Mutations of a minibinder against a bacterial DNA alkylation repair protein

Target sequence: MAKTYYNLSKDDLGGLIKSRFNEERLLALVILINQYQKASDNDKKFFYEFYIDNIKYVNNWNLVDASAHYIIGAYLWDKDKEYLFKLAKSENLWERRIAMVATWYFIRKNELNLTFKIAQLLLNDKHDLIHKAVGWMLCEAGKKDEKQLIDFLNQHISQMPRTTLRYAIERFPKETRRHYILKN

Starting binder sequence: SEEAVKRYVRELFKIMGDIAEEAKHDPEMLREQVEELIKVVRLLTAESPELRKLGREQERKLREIVQ

The two are predicted to dock like this:
């Protein structure tokens, strides 16, 4: 457990992120996010690299969902996105989920193109937790621009996993949801 | 410090608020996330009676989410 209620050294945080207990890894991520957000632009790189160096310990959906947009999305906002596409193609389930959820940072800033590109890459994924993450981010994108969501649905409806579709259209009127379900 | 713990607790609730929409699509994921957050609150607030009181209040709020 973190022995201090404040800034941990790199070595202390490194131990916490590697814990066999999921809640200790989650605590490490909460601390990391707080330190990242307080950091200067130069120091943000250090915390981003800490996340990347320890990405194998971000190995549960709740850890991904708590952190991916706050660290990966935020850092890469104004930088090259190639690393996100690499994560999206990973053999590691959690890295693929990180890629999808990281785009939530972009959605919140009204930039939707990356979300749709990553979602398209992941449409054929076989894992239920990827189906859910894709559907969730599509729903979030639709809150910002419903027309782009509708265009994406019309283009991909036959390929889309049922769970992904259900999540993506949650906010549509019942009749509209029925329309898409029948086409799937 | 106690102030640092309060900051981390606020960050926890911000994180919970951020993912609440996903969790409502899947009640079991919501329950699992709430249980993990309760464990983190307990870790953060273990060191003093004042912090433990704060922790119990936050735990009560988290459990109400899954009611």
């Amino acid at each position: 457990m973190a022995k201090t209620y404040y800034n941990l050294s790199k070595d202390d945080l490194g131990g916490l992120i590697k814990s066999r207990f999921n809640e200790e890894r989650l605590l490490a991520l909460v601390i990391l996010i707080n330190q990242y957000q307080k950091a200067s632009d130069n120091d943000k790189k250090f915390f981003y690299e800490f996340y990347i160096d320890n990405i194998k310990y971000v190995n549960n959906w709740n850890l991904v969902d708590a952190s991916a947009h706050y660290i990966i999305g935020a850092y890469l906002w104004d930088k090259d996105k190639e690393y996100l596409f690499k994560l999206a193609k990973s053999e590691n389930l959690w890295e693929r989920r990180i890629a999808m959820v990281a785009t939530w940072y972009f959605i919140r800033k009204n930039e939707l193109n990356l979300t749709f590109k990553i979602a398209q890459l992941l449409l054929n994924d076989k894992h239920d937790l990827i189906h859910k993450a894709v559907g969730w981010m599509l729903c979030e994108a639709g809150k910002k621009d419903e027309k782009q969501l509708i265009d994406f649905l019309n283009q991909h409806i036959s390929q889309m996993p049922r769970t992904t579709l259900r999540y993506a259209i949650e906010r549509f009127p019942k009749e509209t949801r029925r329309h898409y379900i029948l086409k799937n | 410090s106690e102030e640092a713990v309060k900051r981390y607790v606020r960050e926890l609730f911000k994180i919970m608020g951020d993912i609440a929409e996903e969790a409502k699509h899947d009640p079991e994921m919501l329950r699992e996330q709430v249980e993990e957050l309760i464990k983190v609150v307990r870790l953060l607030t273990a060191e003093s009676p004042e912090l433990r009181k704060l922790g119990r209040e936050q735990e009560r709020k988290l459990r109400e989410i899954v009611q």

The site on this bacterial DNA alkylation repair protein was largely helical. Helix 1 of the 67-residue starting binder ran from target Y6, V30 and I31, past A66 and Y70, to W104, R108 and W136. The following loop reached target K132, Y167 and E170, and helix 2 lay against target W61, N62 and the stretch from N22 to L27. All structures and binding effects here came from computation, with none measured. Each mutant was compared with the parent, meaning the best design up to that point. Mutated positions are always the binder's.

1. D to E at position 26, with L to Q at position 43, was predicted to be strongly deleterious. In the parent, D26 formed a salt bridge with target K132, and L43 packed against target E23, E24 and L27. The mutant could not be docked reliably. A polar amide may have suited the surface around L27 poorly, but the two mutations were not separated.

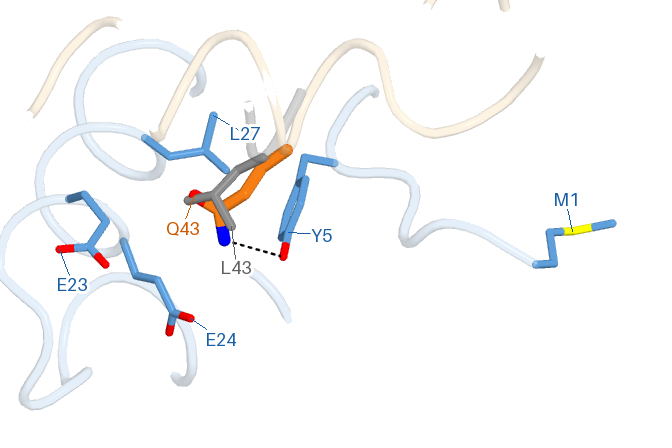
L to Q at position 43 near target E23, E24 and L27, with the old side chain gray, the new one orange and target residues blue. In every panel, a dashed line is a polar contact in that particular model; the text follows the consensus of the predictions, so the two can differ.

2. Q to M at position 33, with E to D at position 47, came out ahead in the prediction and became the parent. M33 kept the packing against target W61 and N62 but gave up the hydrogen bond to N62. Loop residue E47 had only grazed target M1, and D47 made no lasting contact. A nonpolar side chain beside the tryptophan was a plausible source of the gain, although neither mutation was tested alone.

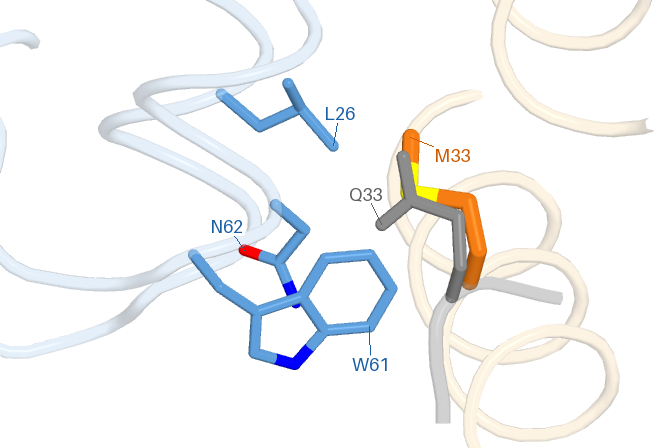
Q to M at position 33, with target L26, W61 and N62.

3. For E to K at position 36 and V to K at position 40, the predicted effect was strongly negative. E36 had hydrogen-bonded to target N22 and the E23 backbone, despite sharing the charge of E23. V40 had rested on target E23, L26 and L27. No dependable binding mode remained, perhaps because those bonds were disrupted or because a charge was placed against the leucines.

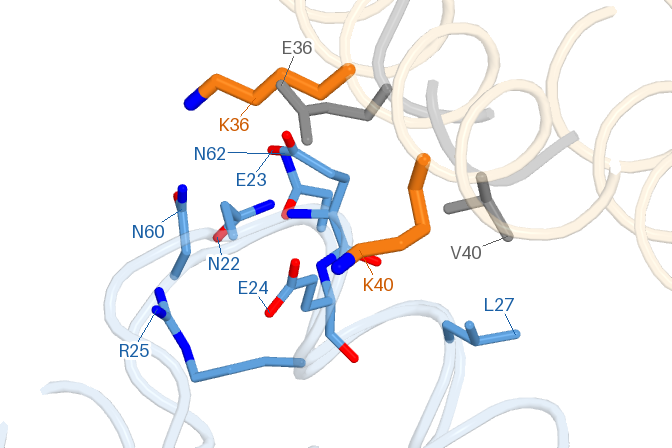
E to K at position 36 and V to K at position 40, laid onto the parent's pose near target N22, E23 and L27.

4. R to E at position 7 was predicted to boost binding and was carried forward. R7 had placed a positive charge near target K38, whereas E7 formed a salt bridge with it. Replacing repulsion with attraction probably explained the gain. Binder E11 also picked up target V30 and I33, and binder D18 gained a hydrogen bond to target H69.

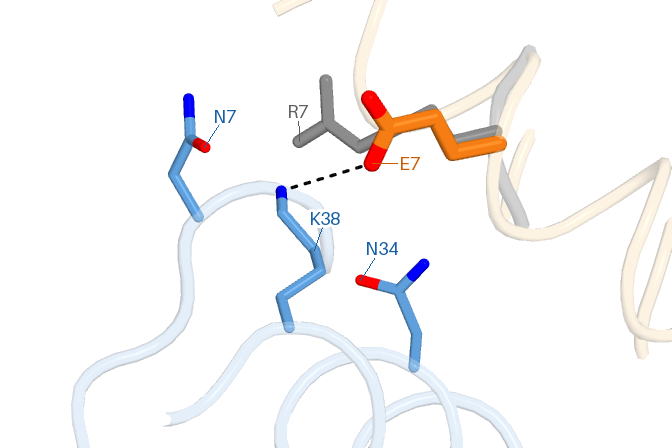
R to E at position 7, with target N34 and K38.

5. I to H at position 19 came out behind in the prediction. I19 had packed against target W61 and D65. H19 left W61, hydrogen-bonded to the D65 backbone and touched target W104 and W136. The bond from binder D18 to target H69 was lost, suggesting that the polar ring fitted at its neighbors' expense.

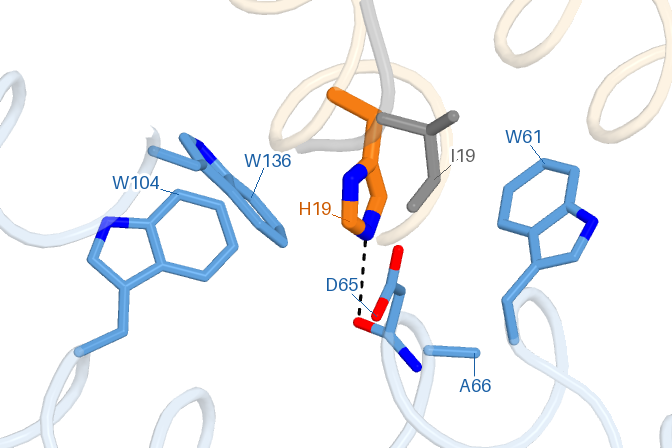
I to H at position 19, among target W61, D65, W104 and W136.

6. V to M at position 40 was predicted to diminish binding. The longer side chain kept target L26 and L27 but traded E23 for V30, while binder L12 lost its own contact with V30. Compact valine appeared to fit this spot better than a long, flexible residue.

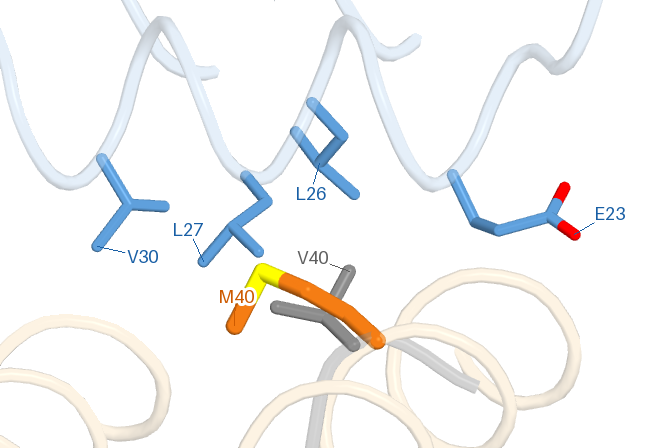
V to M at position 40, with target E23, L26, L27 and V30.

7. The predicted effect of L to F at position 43 was negative. Of the leucine's partners, target E23, E24 and L27, the ring retained only E24. Hydrophobicity alone was evidently insufficient, and the branched shape may have been needed to reach L27.

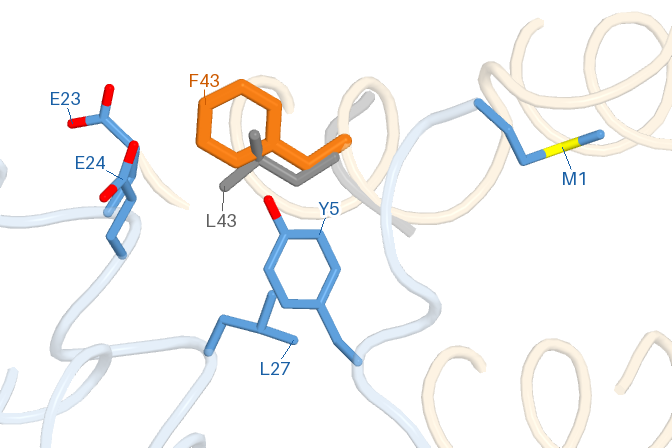
L to F at position 43, beside target E23, E24 and L27.

8. K to E at position 39 was predicted to be deleterious. Both side chains lay against target E23, but the glutamate brought a matching negative charge, the likely cause of the decline. Binder Y8 also lost its packing against target Y6.

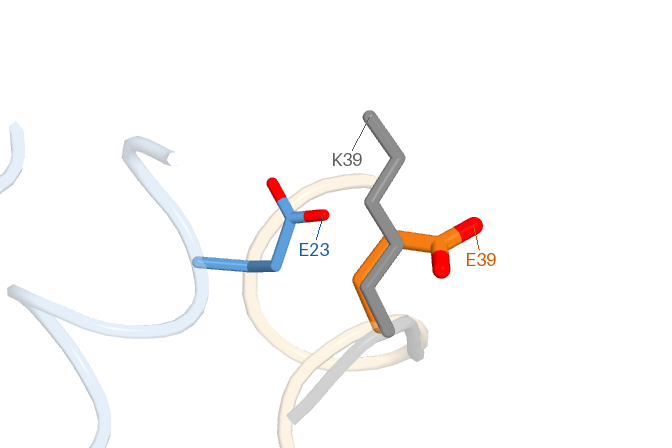
K to E at position 39, next to target E23.

9. I to F at position 15, with K to H at position 39, came out far behind in the prediction. F15 added target D65 to the existing A66 contact, and H39 stayed against target E23. Binder E11 lost target V30 and I33, and binder D18 lost its bond to H69. The bulky ring may have disturbed helix 1, or the weaker positive charge near E23 may have mattered.

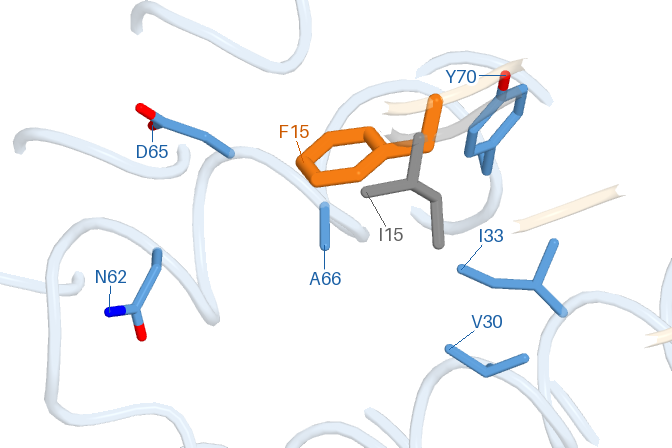
I to F at position 15, near target V30, I33, D65 and A66.

10. D to Y at position 18 was predicted to diminish binding. D18 had hydrogen-bonded to target H69 and Y70 and formed a salt bridge with R108. Y18 instead bonded to the backbone of target D65 and A66 and packed against D65, H69, W104 and W136. The broader packing apparently did not make up for losing the carboxylate's polar network.

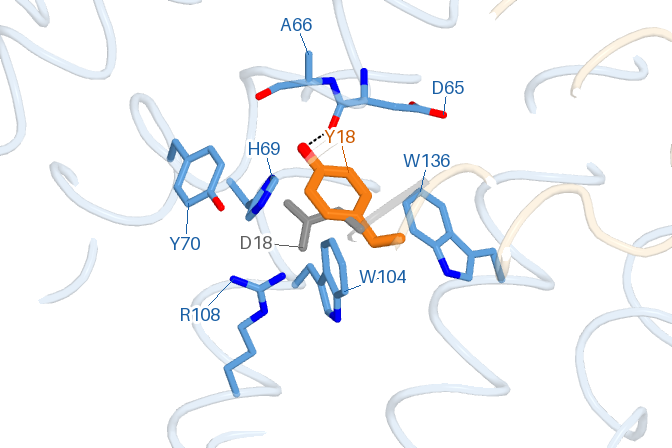
D to Y at position 18, among target D65, H69, Y70, W104, R108 and W136.

11. For K to E at position 14, the predicted effect was negative. Either residue merely brushed target Y70, so the contacts did not explain the result.

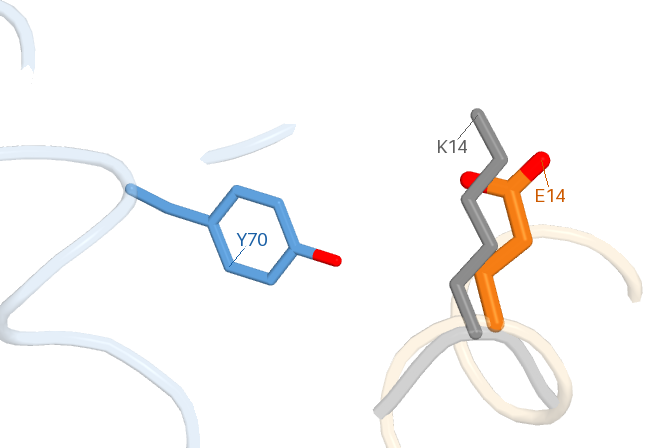
K to E at position 14, with target Y70.

12. E to Q at position 7, with L to K at position 43, was predicted to be deleterious. Neutral Q7 lost the salt bridge to target K38 and only skimmed N34 and K38. K43 gained a salt bridge with target E24 but no longer touched L27. Either loss could have outweighed the new ion pair.

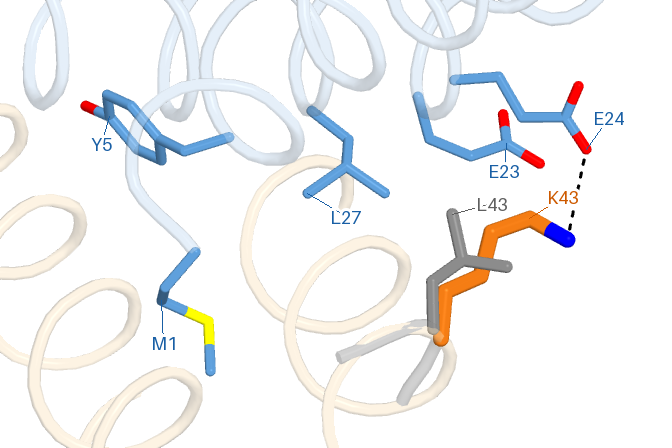
L to K at position 43, with target E23, E24 and L27.

13. S to Y at position 1 came out behind in the prediction. Neither terminal residue held a stable contact with the target. The bond from binder D18 to target H69 disappeared, but no direct cause was apparent.

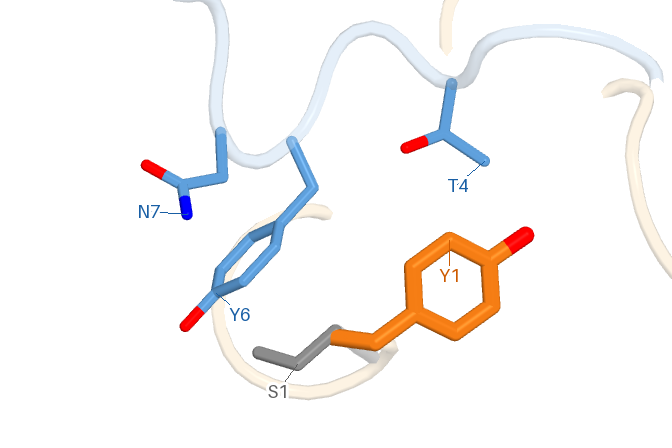
S to Y at position 1, with target T4, Y6 and N7.

14. I to V at position 15 was predicted to diminish binding. Valine still touched target A66, and the other contacts were unchanged. Being one carbon smaller, it may have filled the space less completely.

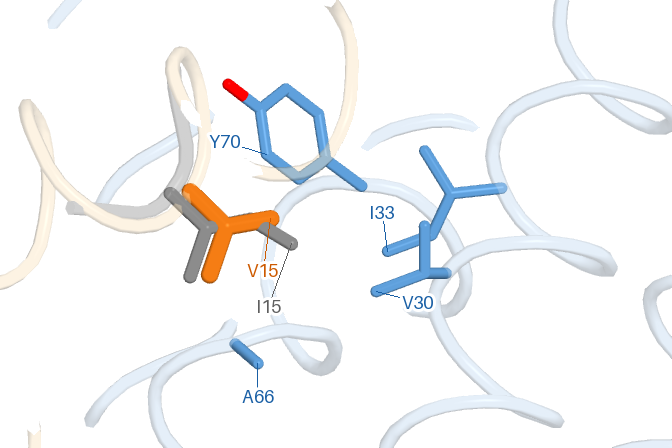
I to V at position 15, near target V30, A66 and Y70.

15. S to V at position 1, with H to Y at position 25, had a strongly negative predicted effect. S1 had been free of lasting contacts, whereas H25 had packed against target C139, Y167 and E170 and hydrogen-bonded to E170. The mutant's placement was too uncertain to interpret. A larger ring in the loop was the likelier cause, though it was not tested alone.

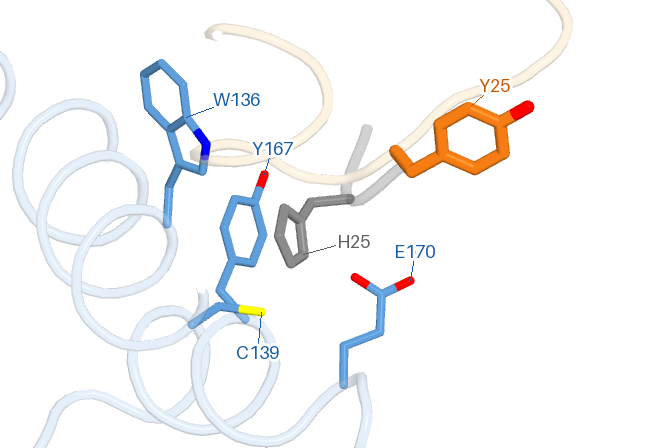
H to Y at position 25, laid onto the parent's pose beside target C139, Y167 and E170.

16. L to N at position 12 was predicted to be beneficial, and this mutant became the parent. N12 packed against target V30 as the leucine had, but the binder shifted. Binder E11 took over the salt bridge to target K38 from E7 and hydrogen-bonded to N34. Binder I15 moved onto target V30, while Y8 left target I31 and N34. The gain probably came from this rearrangement, since the asparagine itself added no contact.

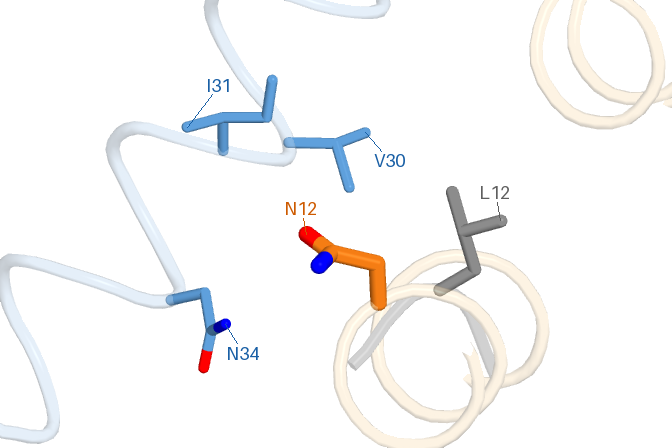
L to N at position 12, with the old binder laid onto the new pose near target V30, I31 and N34.

17. E to R at position 11, with D to E at position 47, was predicted to be neutral, and the parent was retained. R11 kept the hydrogen bond to target N34 but faced K38 with a like charge in place of the salt bridge. In the shifted pose, D47 had hydrogen-bonded to the backbone of target M1, A2 and K3, whereas E47 only packed against T4. A new bond from binder N12 to target N34 may have helped offset these losses.

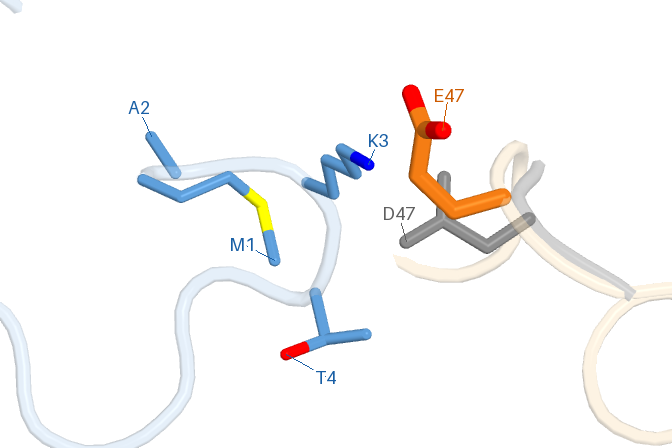
D to E at position 47, with target M1, A2, K3 and T4.

The best design overall was mutant 16, which carried R to E at position 7, L to N at position 12, Q to M at position 33 and E to D at position 47. It came out far ahead of the start in the prediction, with a confidently modelled interface.

Final binder sequence: SEEAVKEYVRENFKIMGDIAEEAKHDPEMLREMVEELIKVVRLLTADSPELRKLGREQERKLREIVQ

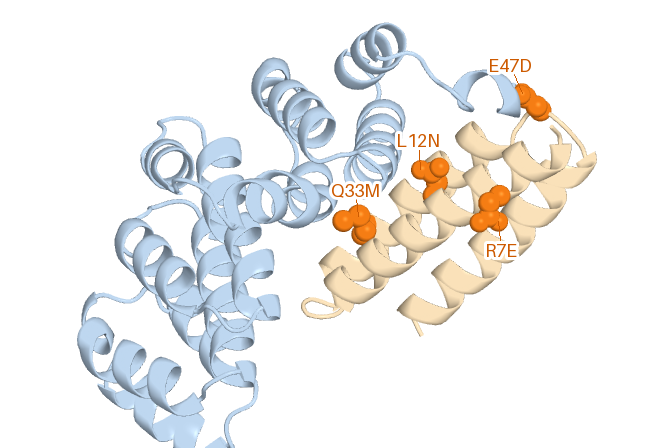
The final complex, with the target pale blue, the binder pale orange and side chains that differ from the start shown as orange spheres.

On helix 2, the predictions favored compact aliphatic side chains, V40 over target L26 and L27 and L43 against L27. Methionine at position 33 suited target W61, although it arrived alongside D47. The better designs also kept binder E36 bonded to target N22 and binder K39 beside target E23.

On helix 1, the predictions favored asparagine at position 12, aliphatic residues at 15 and 19, and carboxylates facing target K38 and R108. The final pose moved these roles along by about one helical turn. Binder E11 paired with K38, and binder E22 replaced D18 at target H69, Y70 and R108, while I15 covered target V30, I33 and N34 and I19 sat on A66. Binder loop residues H25 and D26 then met target W136 and Y167, respectively.

The predictions argued against an acid at position 39, a long side chain at 40, rings at 18, 19 or 43, and a smaller residue at 15, all tested before the pose shifted. Arginine near target K38 was disfavored at position 7, though tolerated at 11 in a double mutant. Extra contacts were generally not favored when they displaced a salt bridge or well-fitted aliphatic packing.